# Minibinder designs against an Acinetobacter SnoaL-like domain-containing protein

Target, the SnoaL-like domain-containing protein: MPTEIIGDSYLGKEILQQIQDWDQAVINKDIDQITDHCAEDVSMFDVSSQMNGIEEYKTEWYKFSPYFNENMMISRKDIKVYTSDDLAIVHCFSKVEHKALVGKIKMPWCRTTICMKKEDQNWRLIHQHISMPINLADGKAIVLKDEPKLKLLG

Starting binder: MKEVVERILDKFGINAKKNELAYELAEAVYIVKLEQGLSNEEMYNIVRALFFFYGIPIKDFDDD

Here is the predicted structure of the unmutated complex.
Amino acid sequence: MPTEIIGDSYLGKEILQQIQDWDQAVINKDIDQITDHCAEDVSMFDVSSQMNGIEEYKTEWYKFSPYFNENMMISRKDIKVYTSDDLAIVHCFSKVEHKALVGKIKMPWCRTTICMKKEDQNWRLIHQHISMPINLADGKAIVLKDEPKLKLLG
Amino acid sequence: MKEVVERILDKFGINAKKNELAYELAEAVYIVKLEQGLSNEEMYNIVRALFFFYGIPIKDFDDD
Repeated sequence: MPTEIIGDSYLGKEILQQIQDWDQAVINKDIDQITDHCAEDVSMFDVSSQMNGIEEYKTEWYKFSPYFNENMMISRKDIKVYTSDDLAIVHCFSKVEHKALVGKIKMPWCRTTICMKKEDQNWRLIHQHISMPINLADGKAIVLKDEPKLKLLG
Repeated sequence: MKEVVERILDKFGINAKKNELAYELAEAVYIVKLEQGLSNEEMYNIVRALFFFYGIPIKDFDDD
């Protein structure tokens, strides 16, 4: 499904560029650039943790930044952007891969929602939610590999 | 191979029987380690990066 922009197409393109810049900062392990793309009171719902405010986010990144390098890749698909004035909501499927694993395993897709606000001519992240779906019958994650749709088991 | 992958997961405090995704990821990384001649440290760092992003909690070891 192609990228879809709901609202002003110019604002939508700015939002897409900002997400690309943030992804590049993550790949580069540039903590200062990563946090510069965030509001001071940003909130993060990661797959298994929650962070409130930029300082908690920095603390989490300092634990794990040594393990990232240029061999990591971030992919996004089925991107939908909603814009209104100085607010934007983006949802997509996202995944992280290591270049050495490409073609050897299909990495899971996570469901991702990103909320941004334009401050001083710059779009900044105010909230991100990343999740994997859960099968409530056994409490296990439903792993989305080839198709990000939930499937009912027969 | 299963025993080696289980030892990798044990190093991170993960029960392979309870986390199928962790096992699958660690297995793939171990196969790449063998194919490309990666060090144990290189392999563990790939596992740490993937588990961080996919929310698989780990015990962090100082391996120095």

Every structure and outcome here is a computed prediction, not a laboratory measurement.

## Design 1: p.Glu24Asp

If p.Glu24Asp is applied to the binder, predicted binding stays about level. Glu24, in helix 2, forms a salt bridge with target Lys145. The shorter aspartate loses it and only grazes target Ile105, so keeping the negative charge may be enough. The starting binder remains the parent sequence.

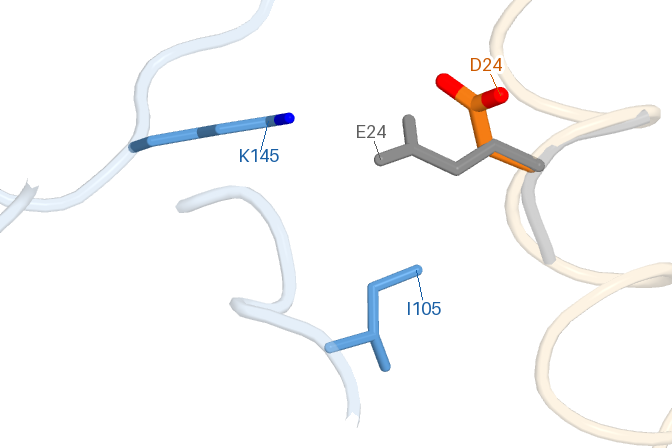
Binder p.Glu24Asp, with the old side chain gray, the new one orange, and target Ile105 and Lys145 blue. Each close-up shows one of several predicted models, with close polar atoms joined by dashes; the discussion ignores those that don't recur across predictions.

## Design 2: p.Phe53Ala

According to the structural model, p.Phe53Ala increases binding. This helix 3 position touches target Val96 before and after, and binder Tyr54 now reaches Val96 too. Removing the bulky ring plausibly lets the helix settle against the target's strand. This design becomes the parent sequence.

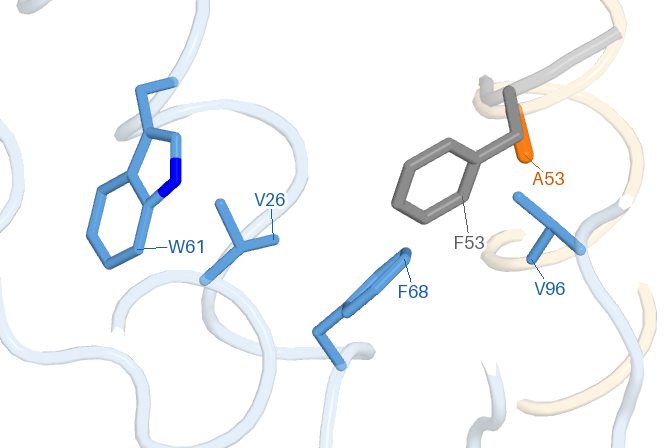
Binder p.Phe53Ala with target Val26, Trp61, Phe68 and Val96.

## Design 3: p.Ala49Tyr and p.Gly55Leu

Swapped into the parent sequence, p.Ala49Tyr and p.Gly55Leu severely impair predicted binding. Binder Ala49, in helix 3, lies against target Tyr67 and Met72, while the backbone of binder loop residue Gly55 hydrogen-bonds to target Ser48. The mutant cannot be placed reliably, so its contacts are unknown. Crowding is plausible, but neither mutation can be singled out, and both are dropped.

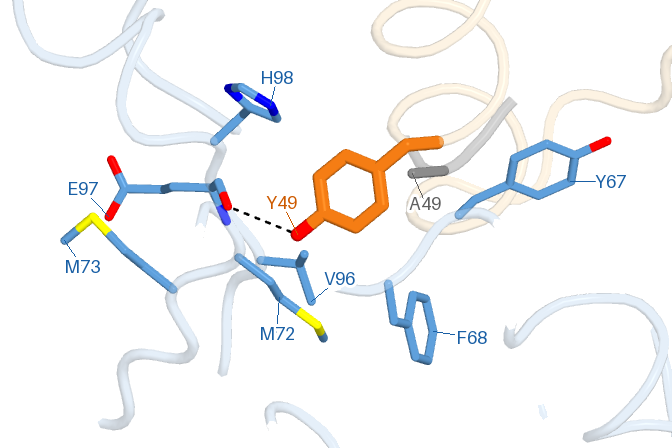
Binder p.Ala49Tyr with target residues including Tyr67, Phe68 and Met72.

## Design 4: p.Asn45Asp

With p.Asn45Asp applied, binding is expected to stay flat. Both side chains rest on target Tyr67 from helix 3, suggesting that their shared shape matters more than charge. The parent sequence stands.

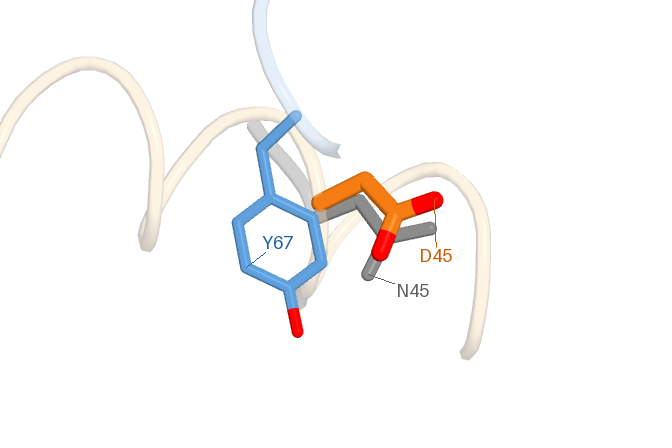
Binder p.Asn45Asp with target Tyr67.

## Design 5: p.Val32Lys and p.Arg48Tyr

In the model, p.Val32Lys with p.Arg48Tyr sharply decreases binding. In helix 2, Lys32 keeps valine's contacts with target Ala100 and Leu101 and hydrogen-bonds to the Ala100 backbone, but brings positive charge near target Lys104. In helix 3, Tyr48 leans on target Tyr67 as arginine does. Repulsion may contribute, though the two effects cannot be separated. Neither mutation is kept.

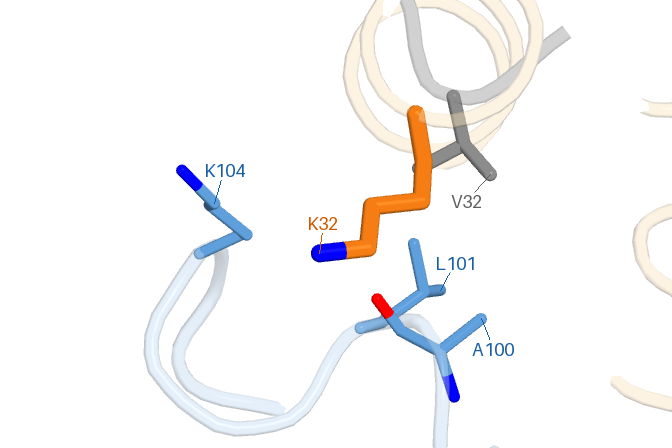
Binder p.Val32Lys with target Ala100, Leu101 and Lys104.

## Design 6: p.Ala53Ser

Introduced into the parent sequence, p.Ala53Ser hardly alters predicted binding. Serine keeps the contact with target Val96, so the site seems to accept a hydroxyl on a small side chain. Alanine stays.

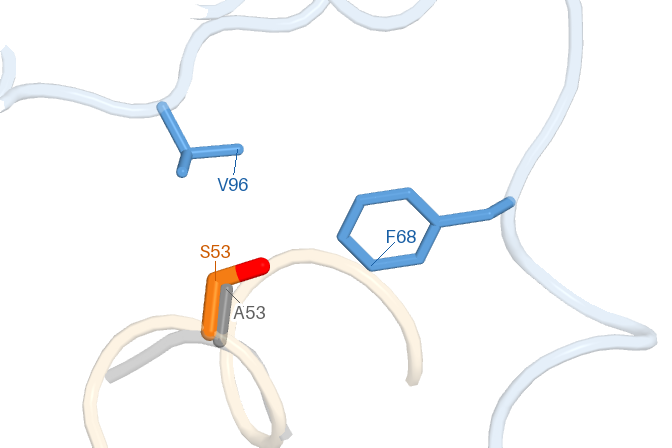
Binder p.Ala53Ser with target Phe68 and Val96.

## Design 7: p.Val29Ala

If the binder takes p.Val29Ala, predicted binding goes up. Alanine gives up most of valine's contact with target Leu101, and binder Leu21 leaves target Met132. Elsewhere on helix 2, however, Leu25 gains target Ile105, and binder Ala28 and Ile31 gain target Lys104. The smaller residue may let the helix fit that target loop better. The mutation joins the parent sequence.

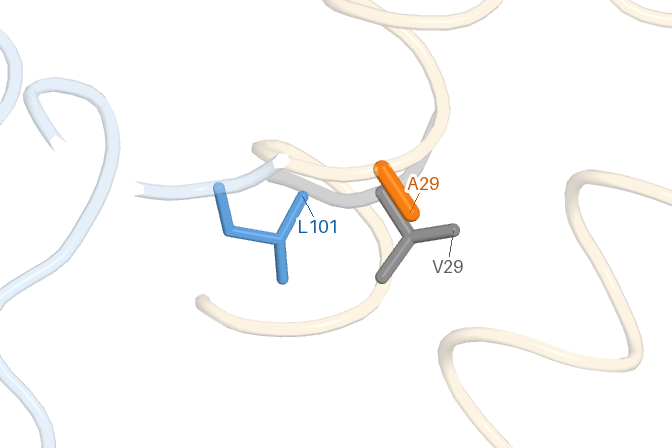
Binder p.Val29Ala with target Leu101.

## Design 8: p.Val32Ile

The model indicates that p.Val32Ile decreases binding. Valine touches target Ala100, Leu101 and Lys104, whereas isoleucine meets His98, Leu101 and Ile105 as the binder shifts. Despite some new contacts, binder Leu25 loses target Ile105 and Met107, and binder Ala28 loses target Lys104. The extra bulk appears to push helix 2 out of position, and the mutation is dropped.

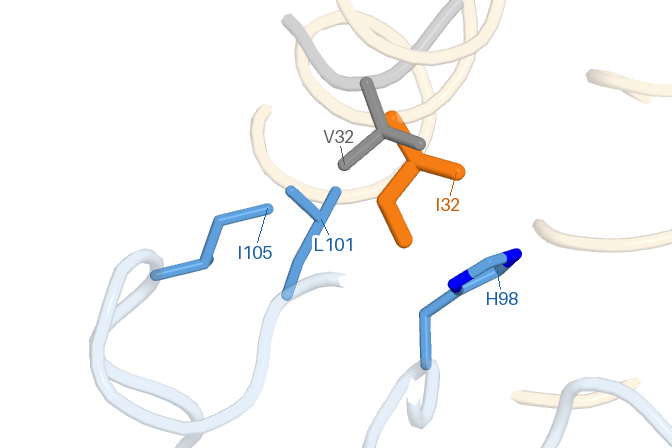
Binder p.Val32Ile with target His98, Leu101 and Ile105, the old binder overlaid on the new pose.

## Design 9: p.Ile31Asp

Placed in the parent sequence, p.Ile31Asp makes little difference to predicted binding. Isoleucine lies against target Lys104, while aspartate finds no lasting partner, and binder Leu50 loses target His98. Both contacts seem dispensable. The parent sequence is unchanged.

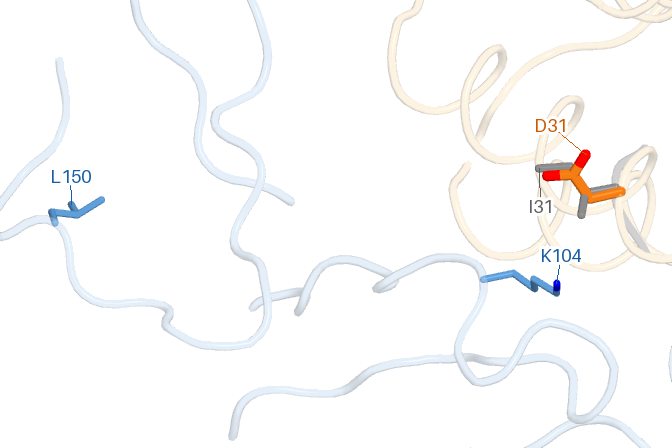
Binder p.Ile31Asp with target Lys104 and Leu150.

## Design 10: p.Glu24Gln

If p.Glu24Gln is applied, binding is predicted to fall steeply. The salt bridge to target Lys145 becomes a hydrogen bond, and contact with target Ile105 disappears. The binder shifts, separating its Leu25 from target Ile105 and Met107, and its Ala28 from target Lys104. Since aspartate is tolerated, negative charge probably matters more here than length. Glu24 stays.

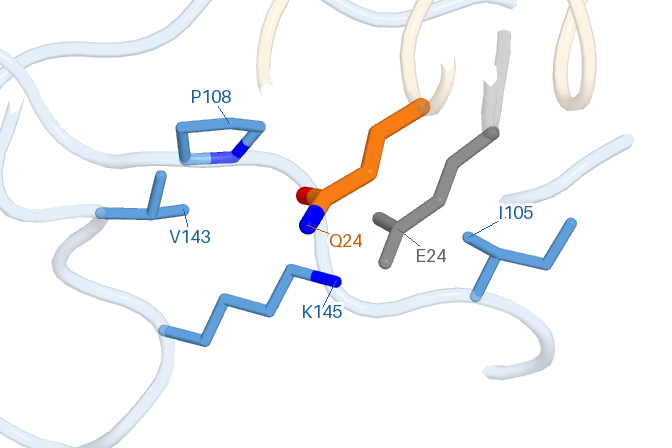
Binder p.Glu24Gln with target Ile105, Pro108, Val143 and Lys145.

## Design 11: p.Met1Val and p.Ile46Val

According to the model, p.Met1Val with p.Ile46Val decreases binding. Binder position 1 has no stable target contact either way. In helix 3, Ile46 sits against target His98 and Leu101, while valine only brushes His98. Helix 2 contacts also rearrange, with Leu25 losing target Ile105 and Met107. Reduced packing at position 46 is the likelier cause, though it is not isolated. Both mutations are discarded.

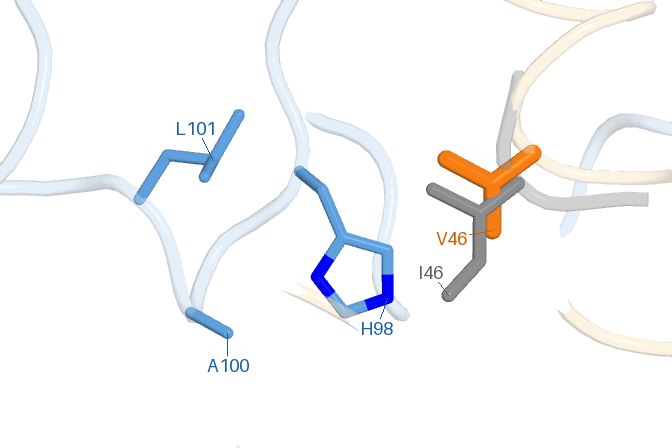
Binder p.Ile46Val with target His98, Ala100 and Leu101.

## Design 12: p.Gly55Gln

Swapped into the parent sequence, p.Gly55Gln leaves predicted binding much the same. Glutamine preserves the backbone hydrogen bond to target Ser48, lies along target Asp46, Val47 and Ser48, and hydrogen-bonds to target Asp46 and Ser49. The cost of ordering and desolvating a flexible side chain may offset these additions. Glycine is retained.

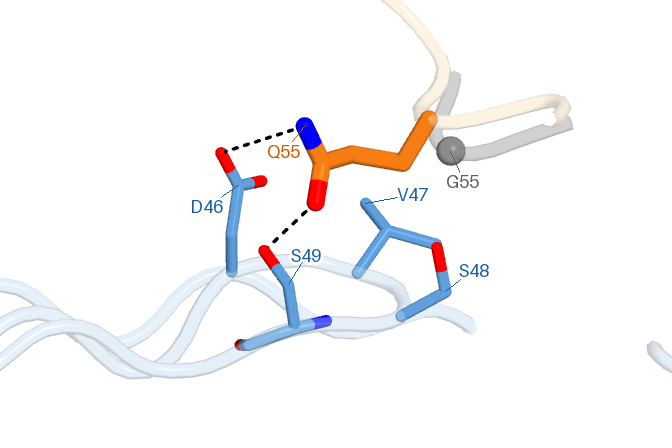
Binder p.Gly55Gln with target Asp46, Val47, Ser48 and Ser49.

## Design 13: p.Leu25Ile and p.Val32Ala

When p.Leu25Ile and p.Val32Ala are applied, predicted binding rises. Binder Ile25 keeps leucine's hydrophobic partners, target Ile105 and Met107. Binder Ala32 holds target Ala100 and Lys104 but releases Leu101, which binder Ala28 picks up. Binder Gln36 now touches target Ala100 and hydrogen-bonds to its backbone, while helix 3 loses contacts from Leu50 to target His98 and from Phe52 to target Trp61.

A smaller residue at position 32 may seat helix 2 more closely, consistent with the predicted loss for isoleucine there, but neither mutation is tested alone. Both enter the parent sequence.

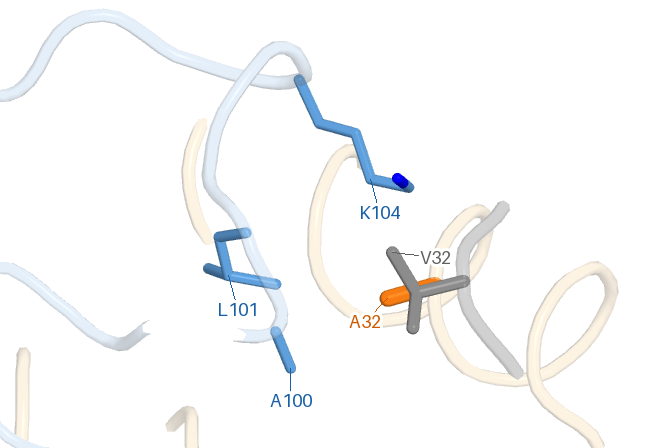
Binder p.Val32Ala with target Ala100, Leu101 and Lys104.

## Design 14: p.Ala28Leu

As modelled, p.Ala28Leu greatly decreases binding. Alanine nestles among target Leu101, Lys104 and Ile105. Leucine keeps only the last two, binder Ile31 and Ala32 lose target Lys104, and binder Phe52 loses target Glu60. The larger side chain probably wedges helix 2 away from the target loop. Ala28 stays.

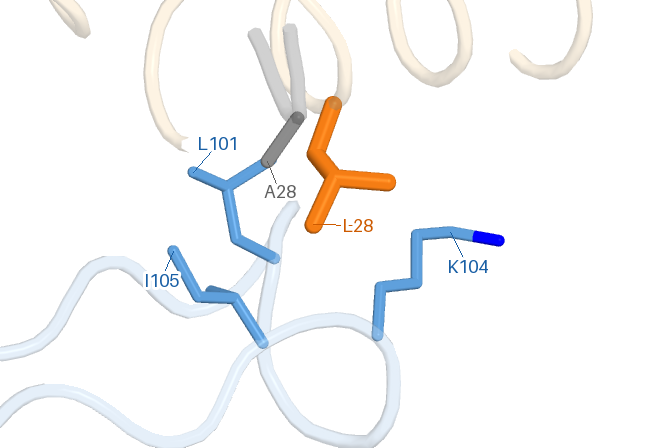
Binder p.Ala28Leu with target Leu101, Lys104 and Ile105.

## Design 15: p.Ala53Ser

Introduced into the current parent sequence, p.Ala53Ser again has little effect on predicted binding. Either residue touches target Val96, so small size still seems sufficient after the helix 2 mutations. Serine is not adopted.

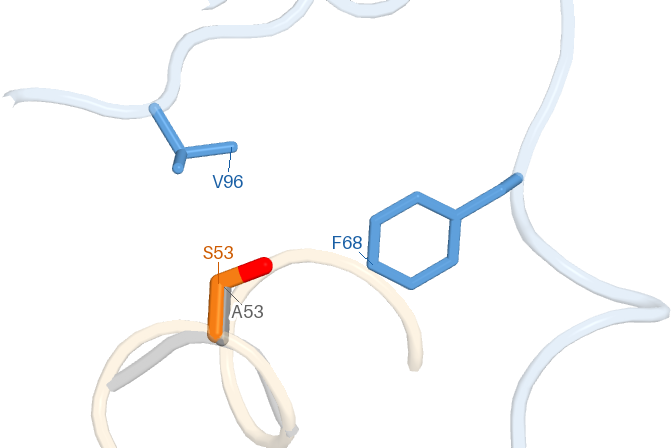
Binder p.Ala53Ser beside target Phe68 and Val96.

## Design 16: p.Glu41Lys and p.Ala53Ser

If p.Glu41Lys and p.Ala53Ser are applied together, binding is expected to hold steady. Position 41, in helix 3, makes no persistent target contact with either charge, and Ser53 still meets target Val96. Binder Phe52 loses target Glu60 at no evident cost. Neither mutation is carried forward.

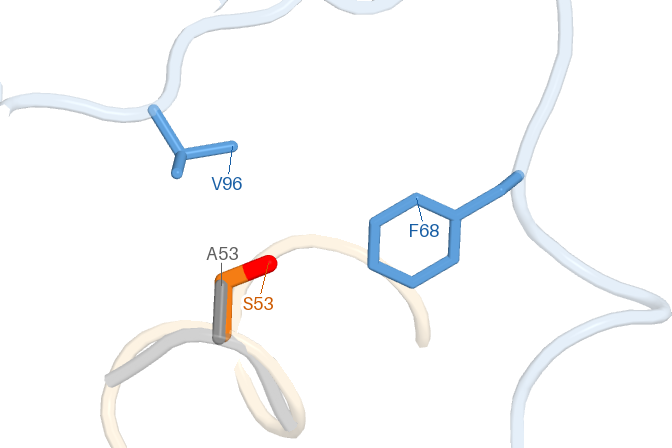
Binder p.Ala53Ser with target Phe68 and Val96.

## Design 17: p.Glu41Lys

According to the structural model, p.Glu41Lys alone leaves binding essentially unaffected. Neither side chain engages the target, which likely explains why charge reversal is tolerated. The parent sequence keeps Glu41.

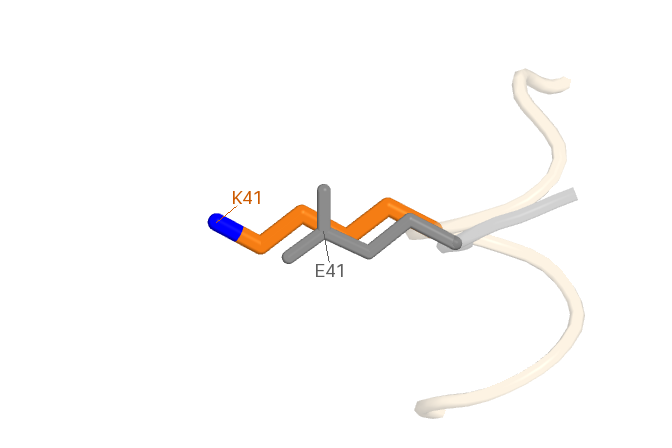
Binder p.Glu41Lys, with no target residue near enough to draw.

## Design 18: p.Ile31Glu and p.Asn45Asp

Swapped into the parent sequence, p.Ile31Glu and p.Asn45Asp scarcely alter predicted binding. Binder Glu31 only skims target Lys104, isoleucine's packing partner, and forms no salt bridge despite the opposite charge. Binder Asp45 stays on target Tyr67, while binder Glu24 loses target Ile105. Both mutated positions again appear permissive, and neither mutation is kept.

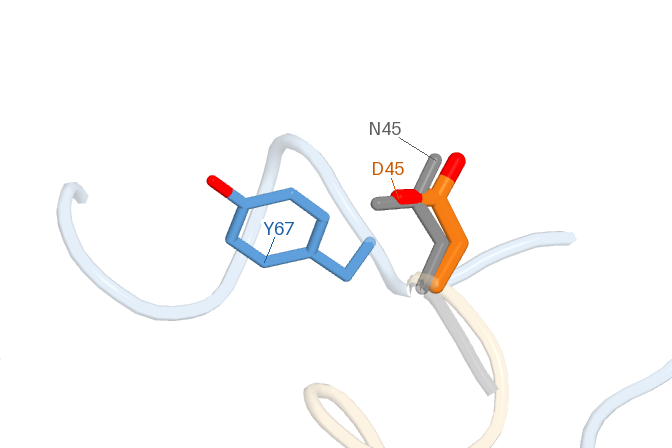
Binder p.Asn45Asp beside target Tyr67.

## Combined design: p.Leu25Ile, p.Val29Ala, p.Val32Ala and p.Phe53Ala

Design 13 is the best overall, with a confidently modelled interface and far better predicted binding than the starting binder.

Its sequence: MKEVVERILDKFGINAKKNELAYEIAEAAYIAKLEQGLSNEEMYNIVRALFFAYGIPIKDFDDD

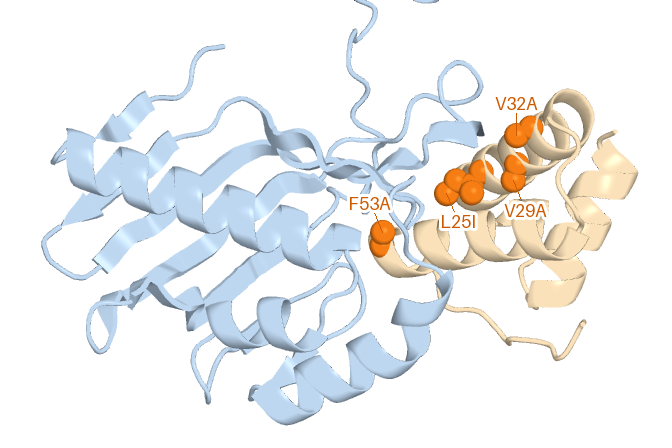
The whole complex, with the target pale blue, the binder pale orange and side chains that differ from the start as orange spheres.

The predictions favor a helix 2 with small side chains facing target Ala100, Leu101, Lys104 and Ile105. That means alanine at binder positions 28 and 29, and probably at 32, whose gain is shared with Ile25 on target Ile105 and Met107. They also favor an acidic residue at position 24, near target Lys145. In the best design, binder Glu35 pairs with target Lys104 and binder Gln36 bonds to the target Ala100 backbone, though neither is varied.

On helix 3, the predictions favor alanine or serine at position 53 against target Val96. Paired mutations tentatively support keeping binder Ile46, Arg48 and Ala49. Binder Phe52 lies on target Phe64 and Phe68, and binder Tyr54 hydrogen-bonds to the backbones of target Val96 and Pro108; both aromatics look central but are untested.

Binder positions 31, 41 and 45 accept the replacements tried, and 55 accepts glutamine, all without predicted gain. The predictions argue against added bulk at 28 or 32, a return to phenylalanine at 53, a neutral amide at 24 and, less certainly, positive charge beside target Lys104.